Nanobody side chains at a DNA polymerase beta domain surface

The target was the DNA polymerase beta domain protein region from Tolumonas auensis, possibly a single domain of a larger protein. The site spanned helices, loops and a strand, mixing hydrophobic patches with many acidic side chains.

Target sequence: MKTDEKYGLPIQVVEQLKHIFRSEPRISKVILFGSRAKGNYRNGSDIDLCIEANALTLFDLLKLSDVIEELYLPWKVDLVLMHTIDNPELLKHIQRVGLEFFSSVDEIDETL

Starting nanobody (VHH): QVQLVESGGGLVQAGGSLKVSCAASGRTSGRLNRAWFRQAPGKEREFVSGISRSGSTYYADSVKGRFTISRDNTKNTVSLQMDSLKPEDTAVYYCAAGFAVLYFNGSSRSFLYWGQGTQVTVSS

Backbone model:
């Protein structure tokens, strides 16, 4: 039984990322997309995350990226802000294959 | 803060080739995706090509097979080799760095840093 992985990642890594998102109250949801969401990832595949946070700017996202880099993960974490996406094919992809990685409502209930 | 400087623009005859380059400076520049956009007079800025921090490359349909993007991490430089140039490729070419996912022709509003642009003119 494999109970210590999610999205092909160690559960500890998933929890580290969730902890970072929990500490930014302007984030309402984080959606995993790309190969890890489709299930066709490789061990070295990037972690593609779409951030739902209408009050965040790209400069705020850069600061968040700095915090994530301090984890020194062996995978690249690619972030995108939902409200900056103007490409309809990317929006359709996220809608079609996206998996909820983090939700401020659910995480608050589970953490408390 | 990241600063982007384009170079290599100019005038070229149709069917010719040109290479534009974009040097980046700043502490976080190696962690950003890089892209080229272009804007012709009276038109909206459009995605041309992108390269992710992991090295994956992306092209707009209008330039596939003619343009090649490359990244030199030692010099922190991204280049766009443009072959088989057409008059409709005439535009100001802007390099960009940011967080856009490049799988689907990049979203310009996801890019945080922009160069000042370099003119490419293709004469018939």

Every structure and outcome here was computed, and none comes from a binding measurement. Residues are numbered sequentially along each chain, not by an antibody scheme. At each step a script made one or more swaps in the parent, meaning the best design so far.

Step 1 was L112H in CDR3, where the leucine rested against the target's Leu58, Phe59 and Leu62. Predicted affinity fell sharply, and the variant could not be placed reliably. Polar histidine was probably a poor match for such a greasy patch of helix.

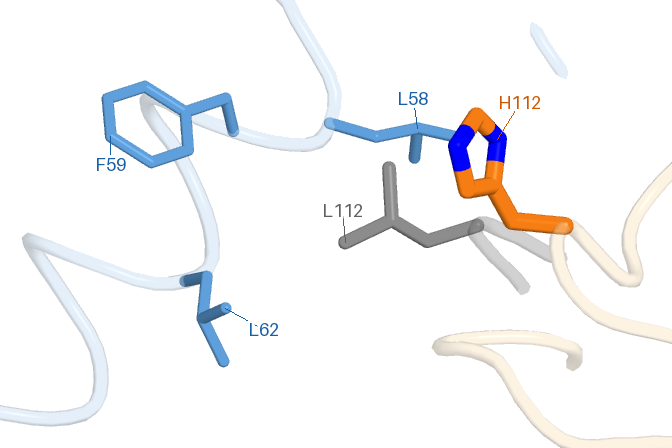
L112H beside target Leu58, Phe59 and Leu62, with the old side chain in gray, the new one in orange and target residues in blue. Only one of the repeated predictions is pictured each time, with dashes for its possible hydrogen bonds; the description keeps to bonds found in a majority of the models.

Step 2, Y103F, took the hydroxyl off a CDR3 tyrosine that had no consistent contact with the target. The variant was expected to be a much weaker binder. Its binding mode was uncertain, and the parent's contacts did not explain the loss.

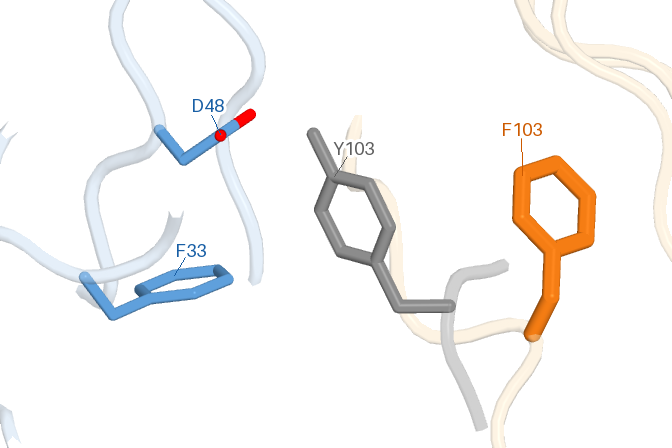
Y103F overlaid on the parent's pose, near target Phe33 and Asp48.

Step 3 was R31I/S110A. Arg31 in CDR1 lay against the target's Asp66 and Glu69, forming a salt bridge with the former, while Ser110 in CDR3 hydrogen-bonded to target Thr84. The pair was predicted to destabilize the complex severely, leaving no trustworthy structure. Both swaps removed polar groups that were in use, so either or both could have been responsible.

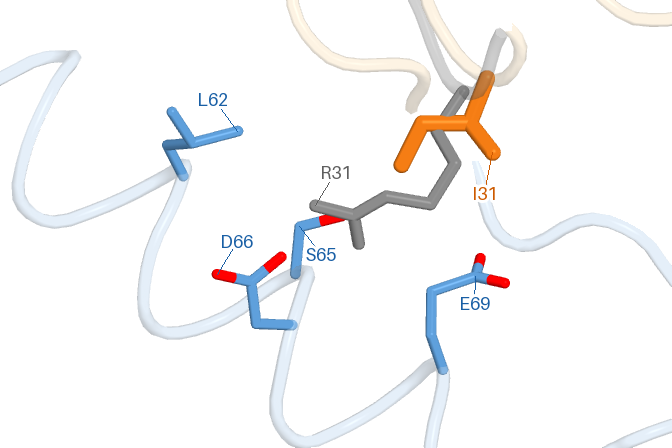
R31I overlaid on the parent's pose, with target Leu62, Ser65, Asp66 and Glu69.

In step 4, A100L enlarged a CDR3 alanine that made no lasting target contact. Predicted affinity dropped steeply. No dependable pose emerged, though the loop may simply have lacked room for leucine.

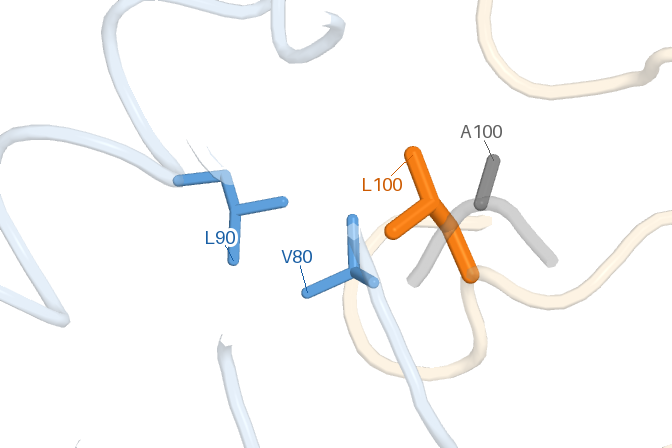
A100L near target Val80 and Leu90.

Step 5, F99V, shrank a CDR3 residue whose ring touched the target's Leu61, Leu62, Ser65 and Leu79. Predicted affinity rose, and this became the parent. Valine kept only the contacts with Leu62 and Ser65. Elsewhere, binder Arg109 settled against target Asp86, while binder Thr28 and Val101 left target Leu62 and Leu90, respectively. A smaller side chain may have let the loop seat more comfortably, even with less packing.

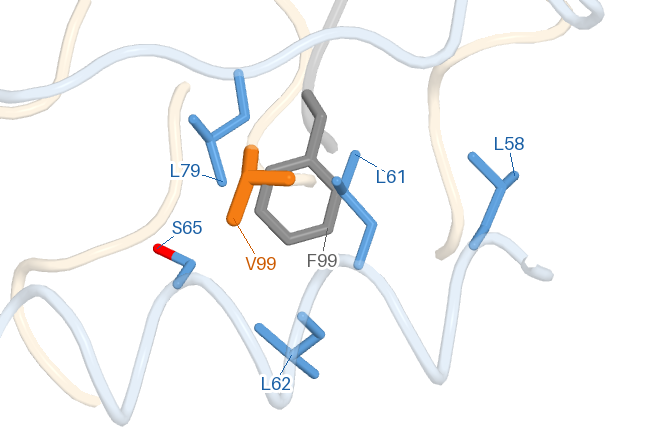
F99V among target Leu58, Leu61, Leu62, Ser65 and Leu79.

Step 6 was R109L, at a CDR3 arginine that lay along the target's Thr84 and Asp86 and formed a salt bridge with the latter. A far weaker binder was expected, and its position on the target was unresolved. Leucine cannot pair with a carboxylate, which likely accounted for the damage.

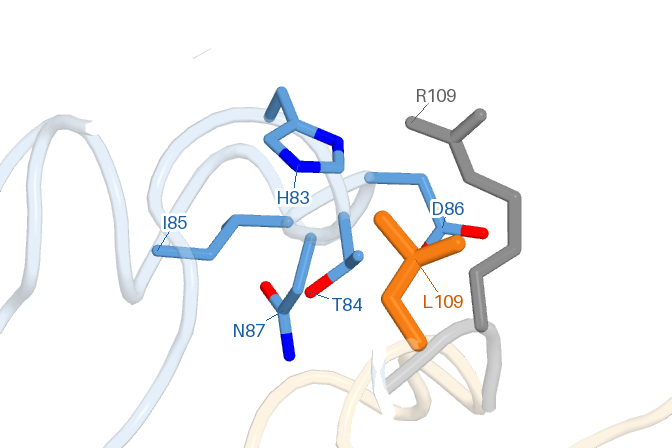
R109L overlaid on the parent's pose, alongside target His83 through Asn87.

Step 7, S110K, replaced the serine that hydrogen-bonded to target Thr84. The swap was predicted to destabilize the complex greatly, and gave no reliable geometry. Positive charge can suit an acidic target, but lysine was probably too long to reproduce this close-range bond.

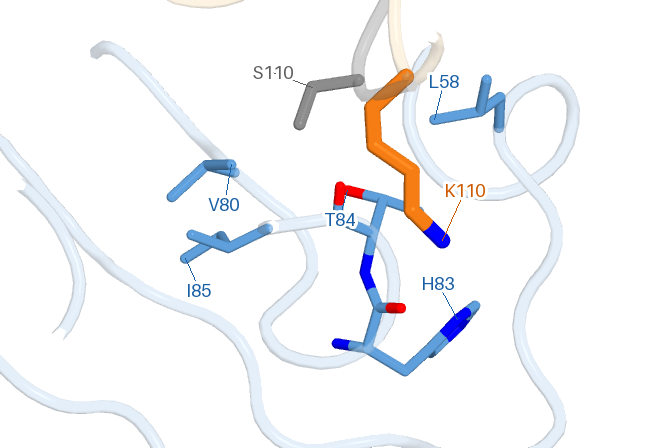
S110K overlaid on the parent's pose, with target Leu58, Val80, His83, Thr84 and Ile85.

Step 8 tried N33A in CDR1, where the asparagine only grazed target Asp78. Predicted affinity fell a long way. With no credible pose the cause stayed unclear, although a polar group here may have mattered more than its faint contact suggested.

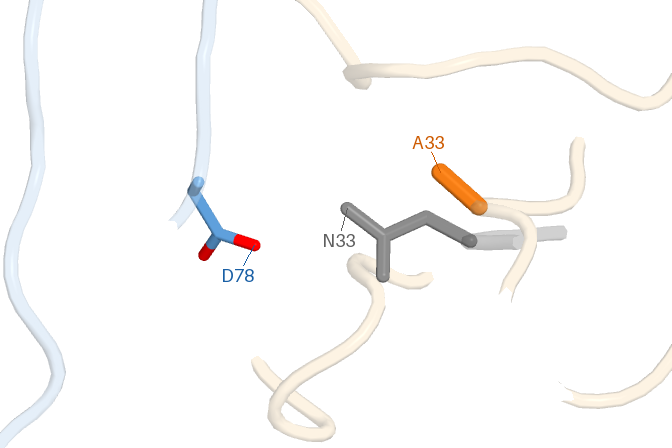
N33A next to target Asp78.

Step 9, S54T, added a methyl group to a CDR2 serine that brushed the target's Asp46 and Lys76. Predicted affinity was essentially unchanged, so the parent stayed. Threonine just reached Lys76, while binder Ser107 gained contacts with target Ile85 and the Asn87 backbone, and binder Ser108 hydrogen-bonded to target Asp86. Position 54 seemed peripheral enough to tolerate a conservative swap.

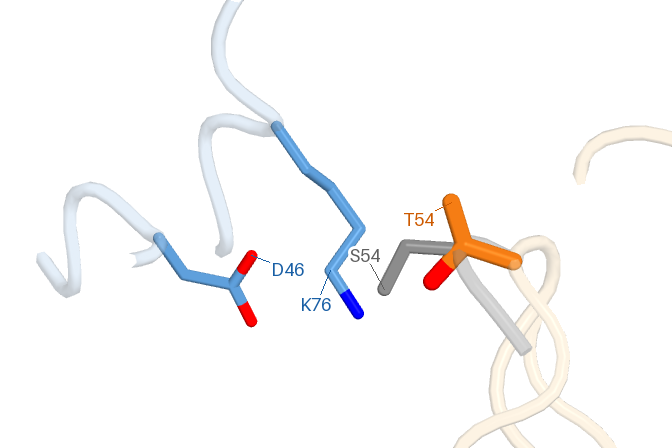
S54T near target Asp46 and Lys76.

Step 10 combined R31P/S107T. Binder Arg31 had a salt bridge to target Asp66, and Ser107 in CDR3 hydrogen-bonded to the target backbone at Thr84 and Asp86, as well as to the Asp86 side chain. The result was expected to be a much weaker binder and could not be positioned with confidence. Proline removes the charge and restricts the backbone, while threonine might crowd a snug polar site, but their effects were not separated.

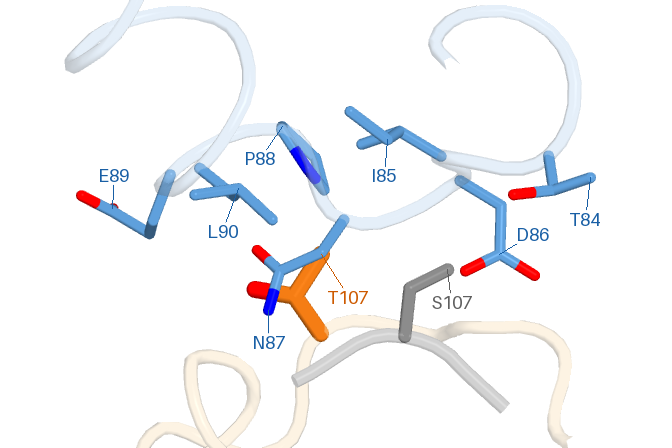
S107T overlaid on the parent's pose, beside target Thr84 through Leu90.

Step 11 was G106L/Y113W, both in CDR3. The Gly106 backbone hydrogen-bonded to target Asn87, and Tyr113 leaned on target Leu62. Together the swaps were predicted to destabilize the complex badly, with no clear binding mode. Lost glycine flexibility or added bulk at either position could have been the cause.

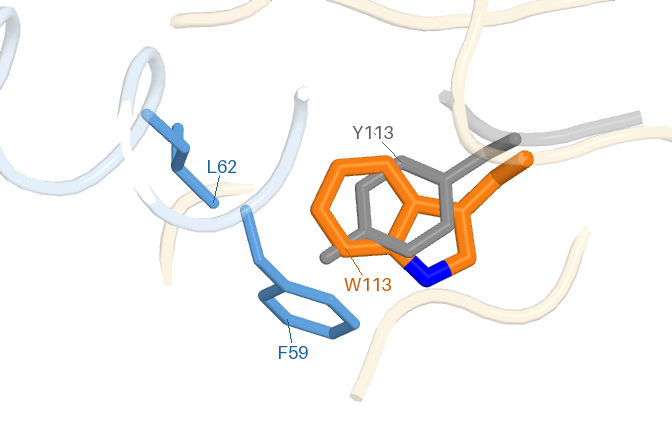
Y113W beside target Phe59 and Leu62.

Step 12, V101T, put a hydroxyl in place of a methyl on a CDR3 valine that touched the target's Phe33, Asp78 and Val80. This was predicted to stabilize the complex and was carried forward with F99V. Threonine still packed against Phe33 and Val80. Binder Asn33 gained a hydrogen bond to target Asp78, and binder Val99 lost target Leu62 but formed a backbone-to-backbone hydrogen bond with target Leu79. Keeping valine's shape while adding polarity probably suited this partly acidic strand.

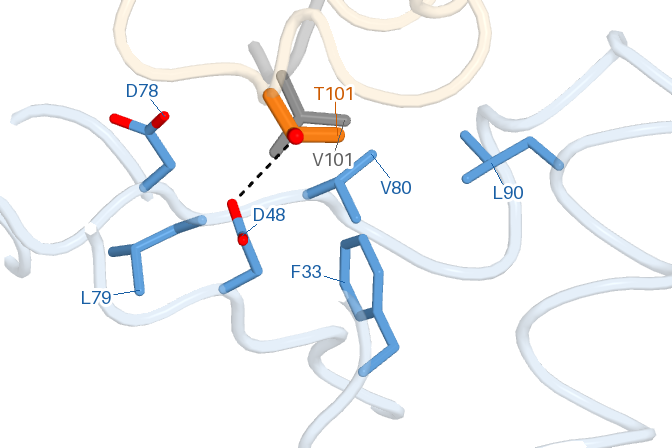
V101T among target Phe33, Asp48, Asp78, Leu79, Val80 and Leu90.

Step 13 was S108K, at a CDR3 serine hydrogen-bonded to target Asp86. Predicted affinity held about level, and the swap was not kept. Lysine made a salt bridge to the same aspartate, apparently trading one polar interaction for another of similar worth.

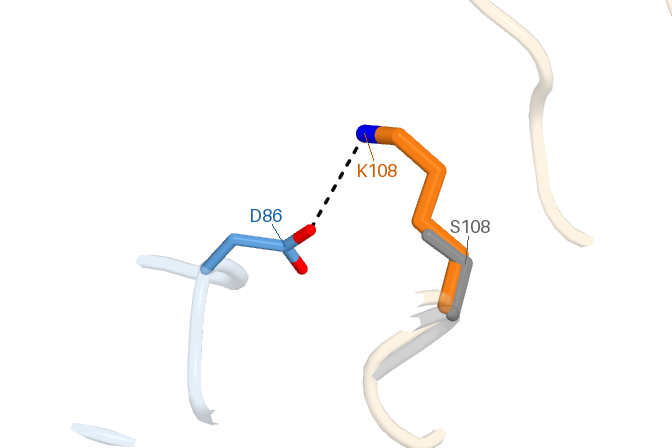
S108K next to target Asp86.

Step 14, T101I, changed the threonine that sat against the target's Phe33 and Val80. The variant was expected to be a weaker binder. Isoleucine additionally reached target Asp78 and Leu79, binder Val99 regained target Leu62, and binder Tyr103 engaged target Asp48. However, the hydrogen bonds from binder Asn33, Ser54 and Val99 to target Asp78, Asp46 and Leu79, respectively, disappeared. The extra packing apparently did not repay those losses.

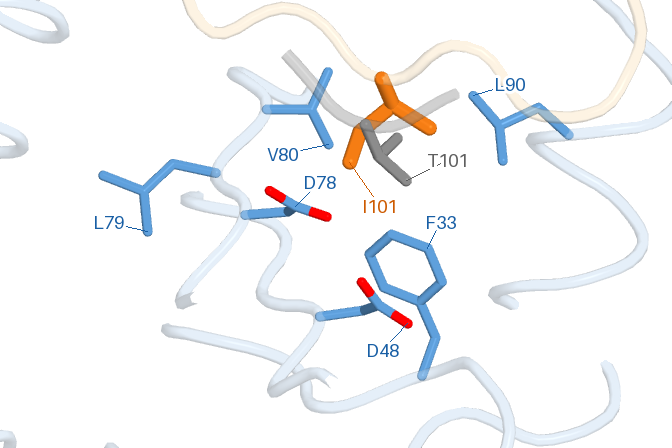
T101I among target Phe33, Asp48, Asp78, Leu79, Val80 and Leu90.

Step 15, S110R, returned to the serine bonded to target Thr84. Predicted affinity plunged, and no convincing arrangement was found. As with lysine, a long cationic side chain seemed unable to stand in for a small hydroxyl.

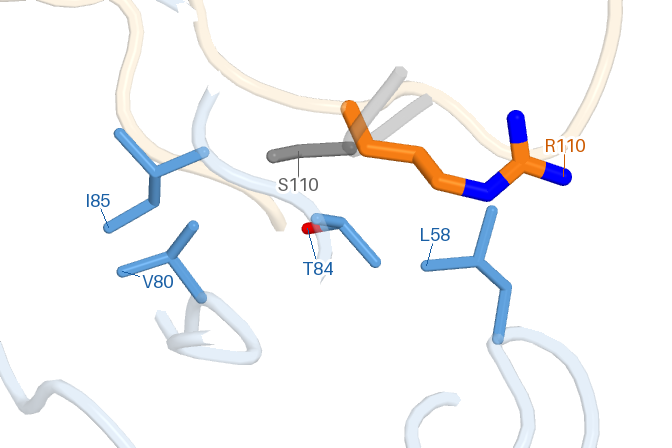
S110R overlaid on the parent's pose, with target Leu58, Val80, Thr84 and Ile85.

Step 16 was N105G, at a CDR3 asparagine in marginal contact with target Asn87. A stronger binder was expected, and it became the parent. Glycine's contact was just as faint, but binder Arg53 no longer sat close to the like-charged target Lys76. The local contacts did not explain the gain; glycine may have eased a turn in the loop.

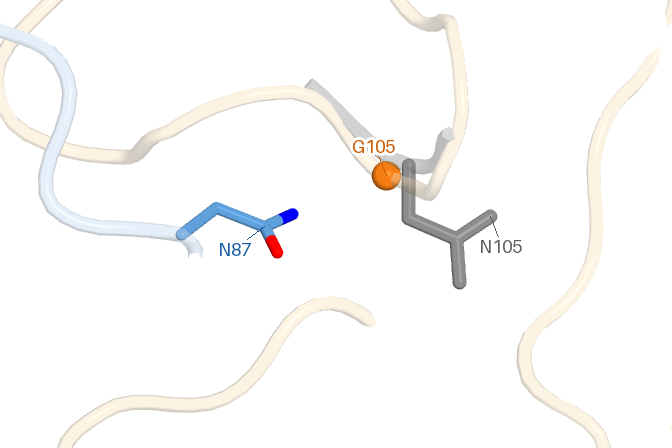
N105G beside target Asn87.

Step 17, S52D, placed an acid in CDR2 where serine had lightly touched target Asp46. The predicted stability of the complex hardly moved, so the parent was retained. Asp52 formed a salt bridge with target Lys76 but also sat near the negative Asp46. Binder Arg31 paired with target Asp66, binder Ser107 touched target Ile85, and binder Thr101 exchanged packing on target Leu90 for a backbone bond to Leu79. Binder Ser54 lost its bond to Asp46. The gains and penalties plausibly cancelled.

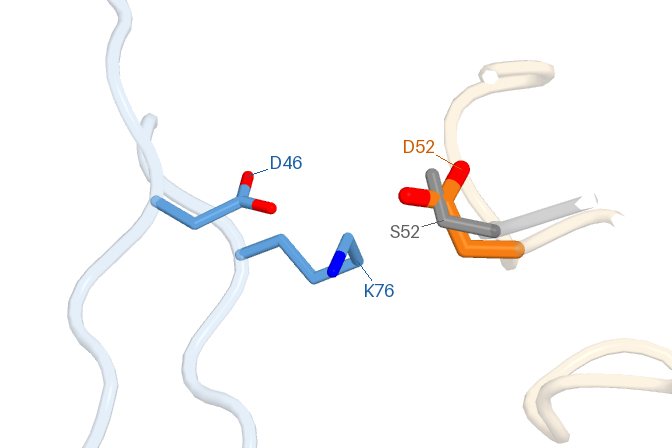
S52D near target Asp46 and Lys76.

Step 18 was N33D/S52D. In the parent, Asn33 hydrogen-bonded to target Asp78 and Ser52 skimmed target Asp46. Predicted affinity rose, and both swaps were kept. Each aspartate formed a salt bridge with target Lys76, despite lying near Asp78 and Asp46, respectively. Binder Arg31 paired with target Asp66, and binder Val99 packed against target Leu62 and Leu79 while losing its backbone bond. Binder Ser54 and Thr101 lost their links to target Asp46 and Leu90. Since S52D alone was neutral on this parent, adding N33D made the difference, perhaps by engaging the lysine more fully. Whether N33D needed S52D was not tested.

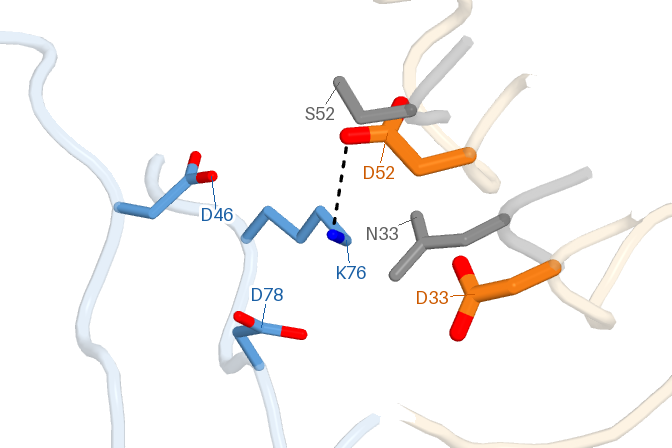
N33D/S52D with target Asp46, Lys76 and Asp78.

The best design overall was N33D/S52D/F99V/V101T/N105G. It had a confidently modelled interface and was expected to be a much stronger binder than the starting nanobody.

Final sequence: QVQLVESGGGLVQAGGSLKVSCAASGRTSGRLDRAWFRQAPGKEREFVSGIDRSGSTYYADSVKGRFTISRDNTKNTVSLQMDSLKPEDTAVYYCAAGVATLYFGGSSRSFLYWGQGTQVTVSS

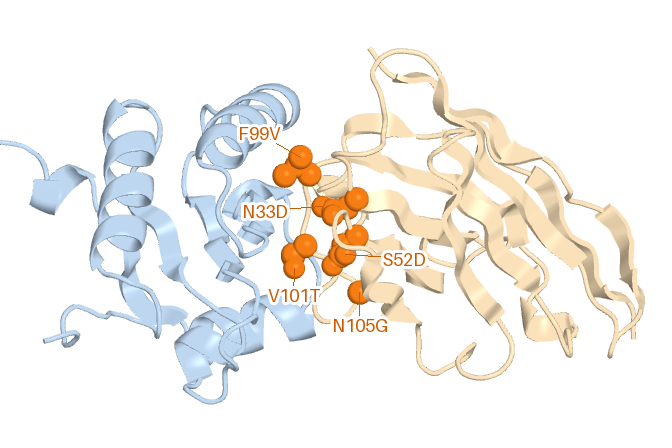
The whole final complex, with the target in pale blue, the binder in pale orange and side chains that differ from the start as orange spheres.

For this target, the predictions favored an interface carried mainly by CDR3. In the final model, binder Leu112 covered target Leu58 and Phe59, binder Tyr103 lay on target Phe33, Gly34 and His93, and binder Phe104 met target Glu89, Leu90 and His93. Near the target's strand, compact branched residues fared best: valine over phenylalanine at binder position 99, and threonine over valine or isoleucine at 101. Small residues were preferred at 100 and 105.

The predictions also favored matching polarity locally. The target stretch from Thr84 to Asn87 was served by the binder's Gly106 backbone, the hydroxyls of Ser107 and Ser110, and the charge of Arg109. Binder Arg27, Arg31 and Arg53 faced the acidic helix bearing target Asp66 and Glu69, while aspartates at binder positions 33 and 52 together suited target Lys76. The swaps to avoid, by these predictions, were histidine at 112, long cations at 110, leucine at 100 or 109, alanine at 33 and removal of the Tyr103 hydroxyl.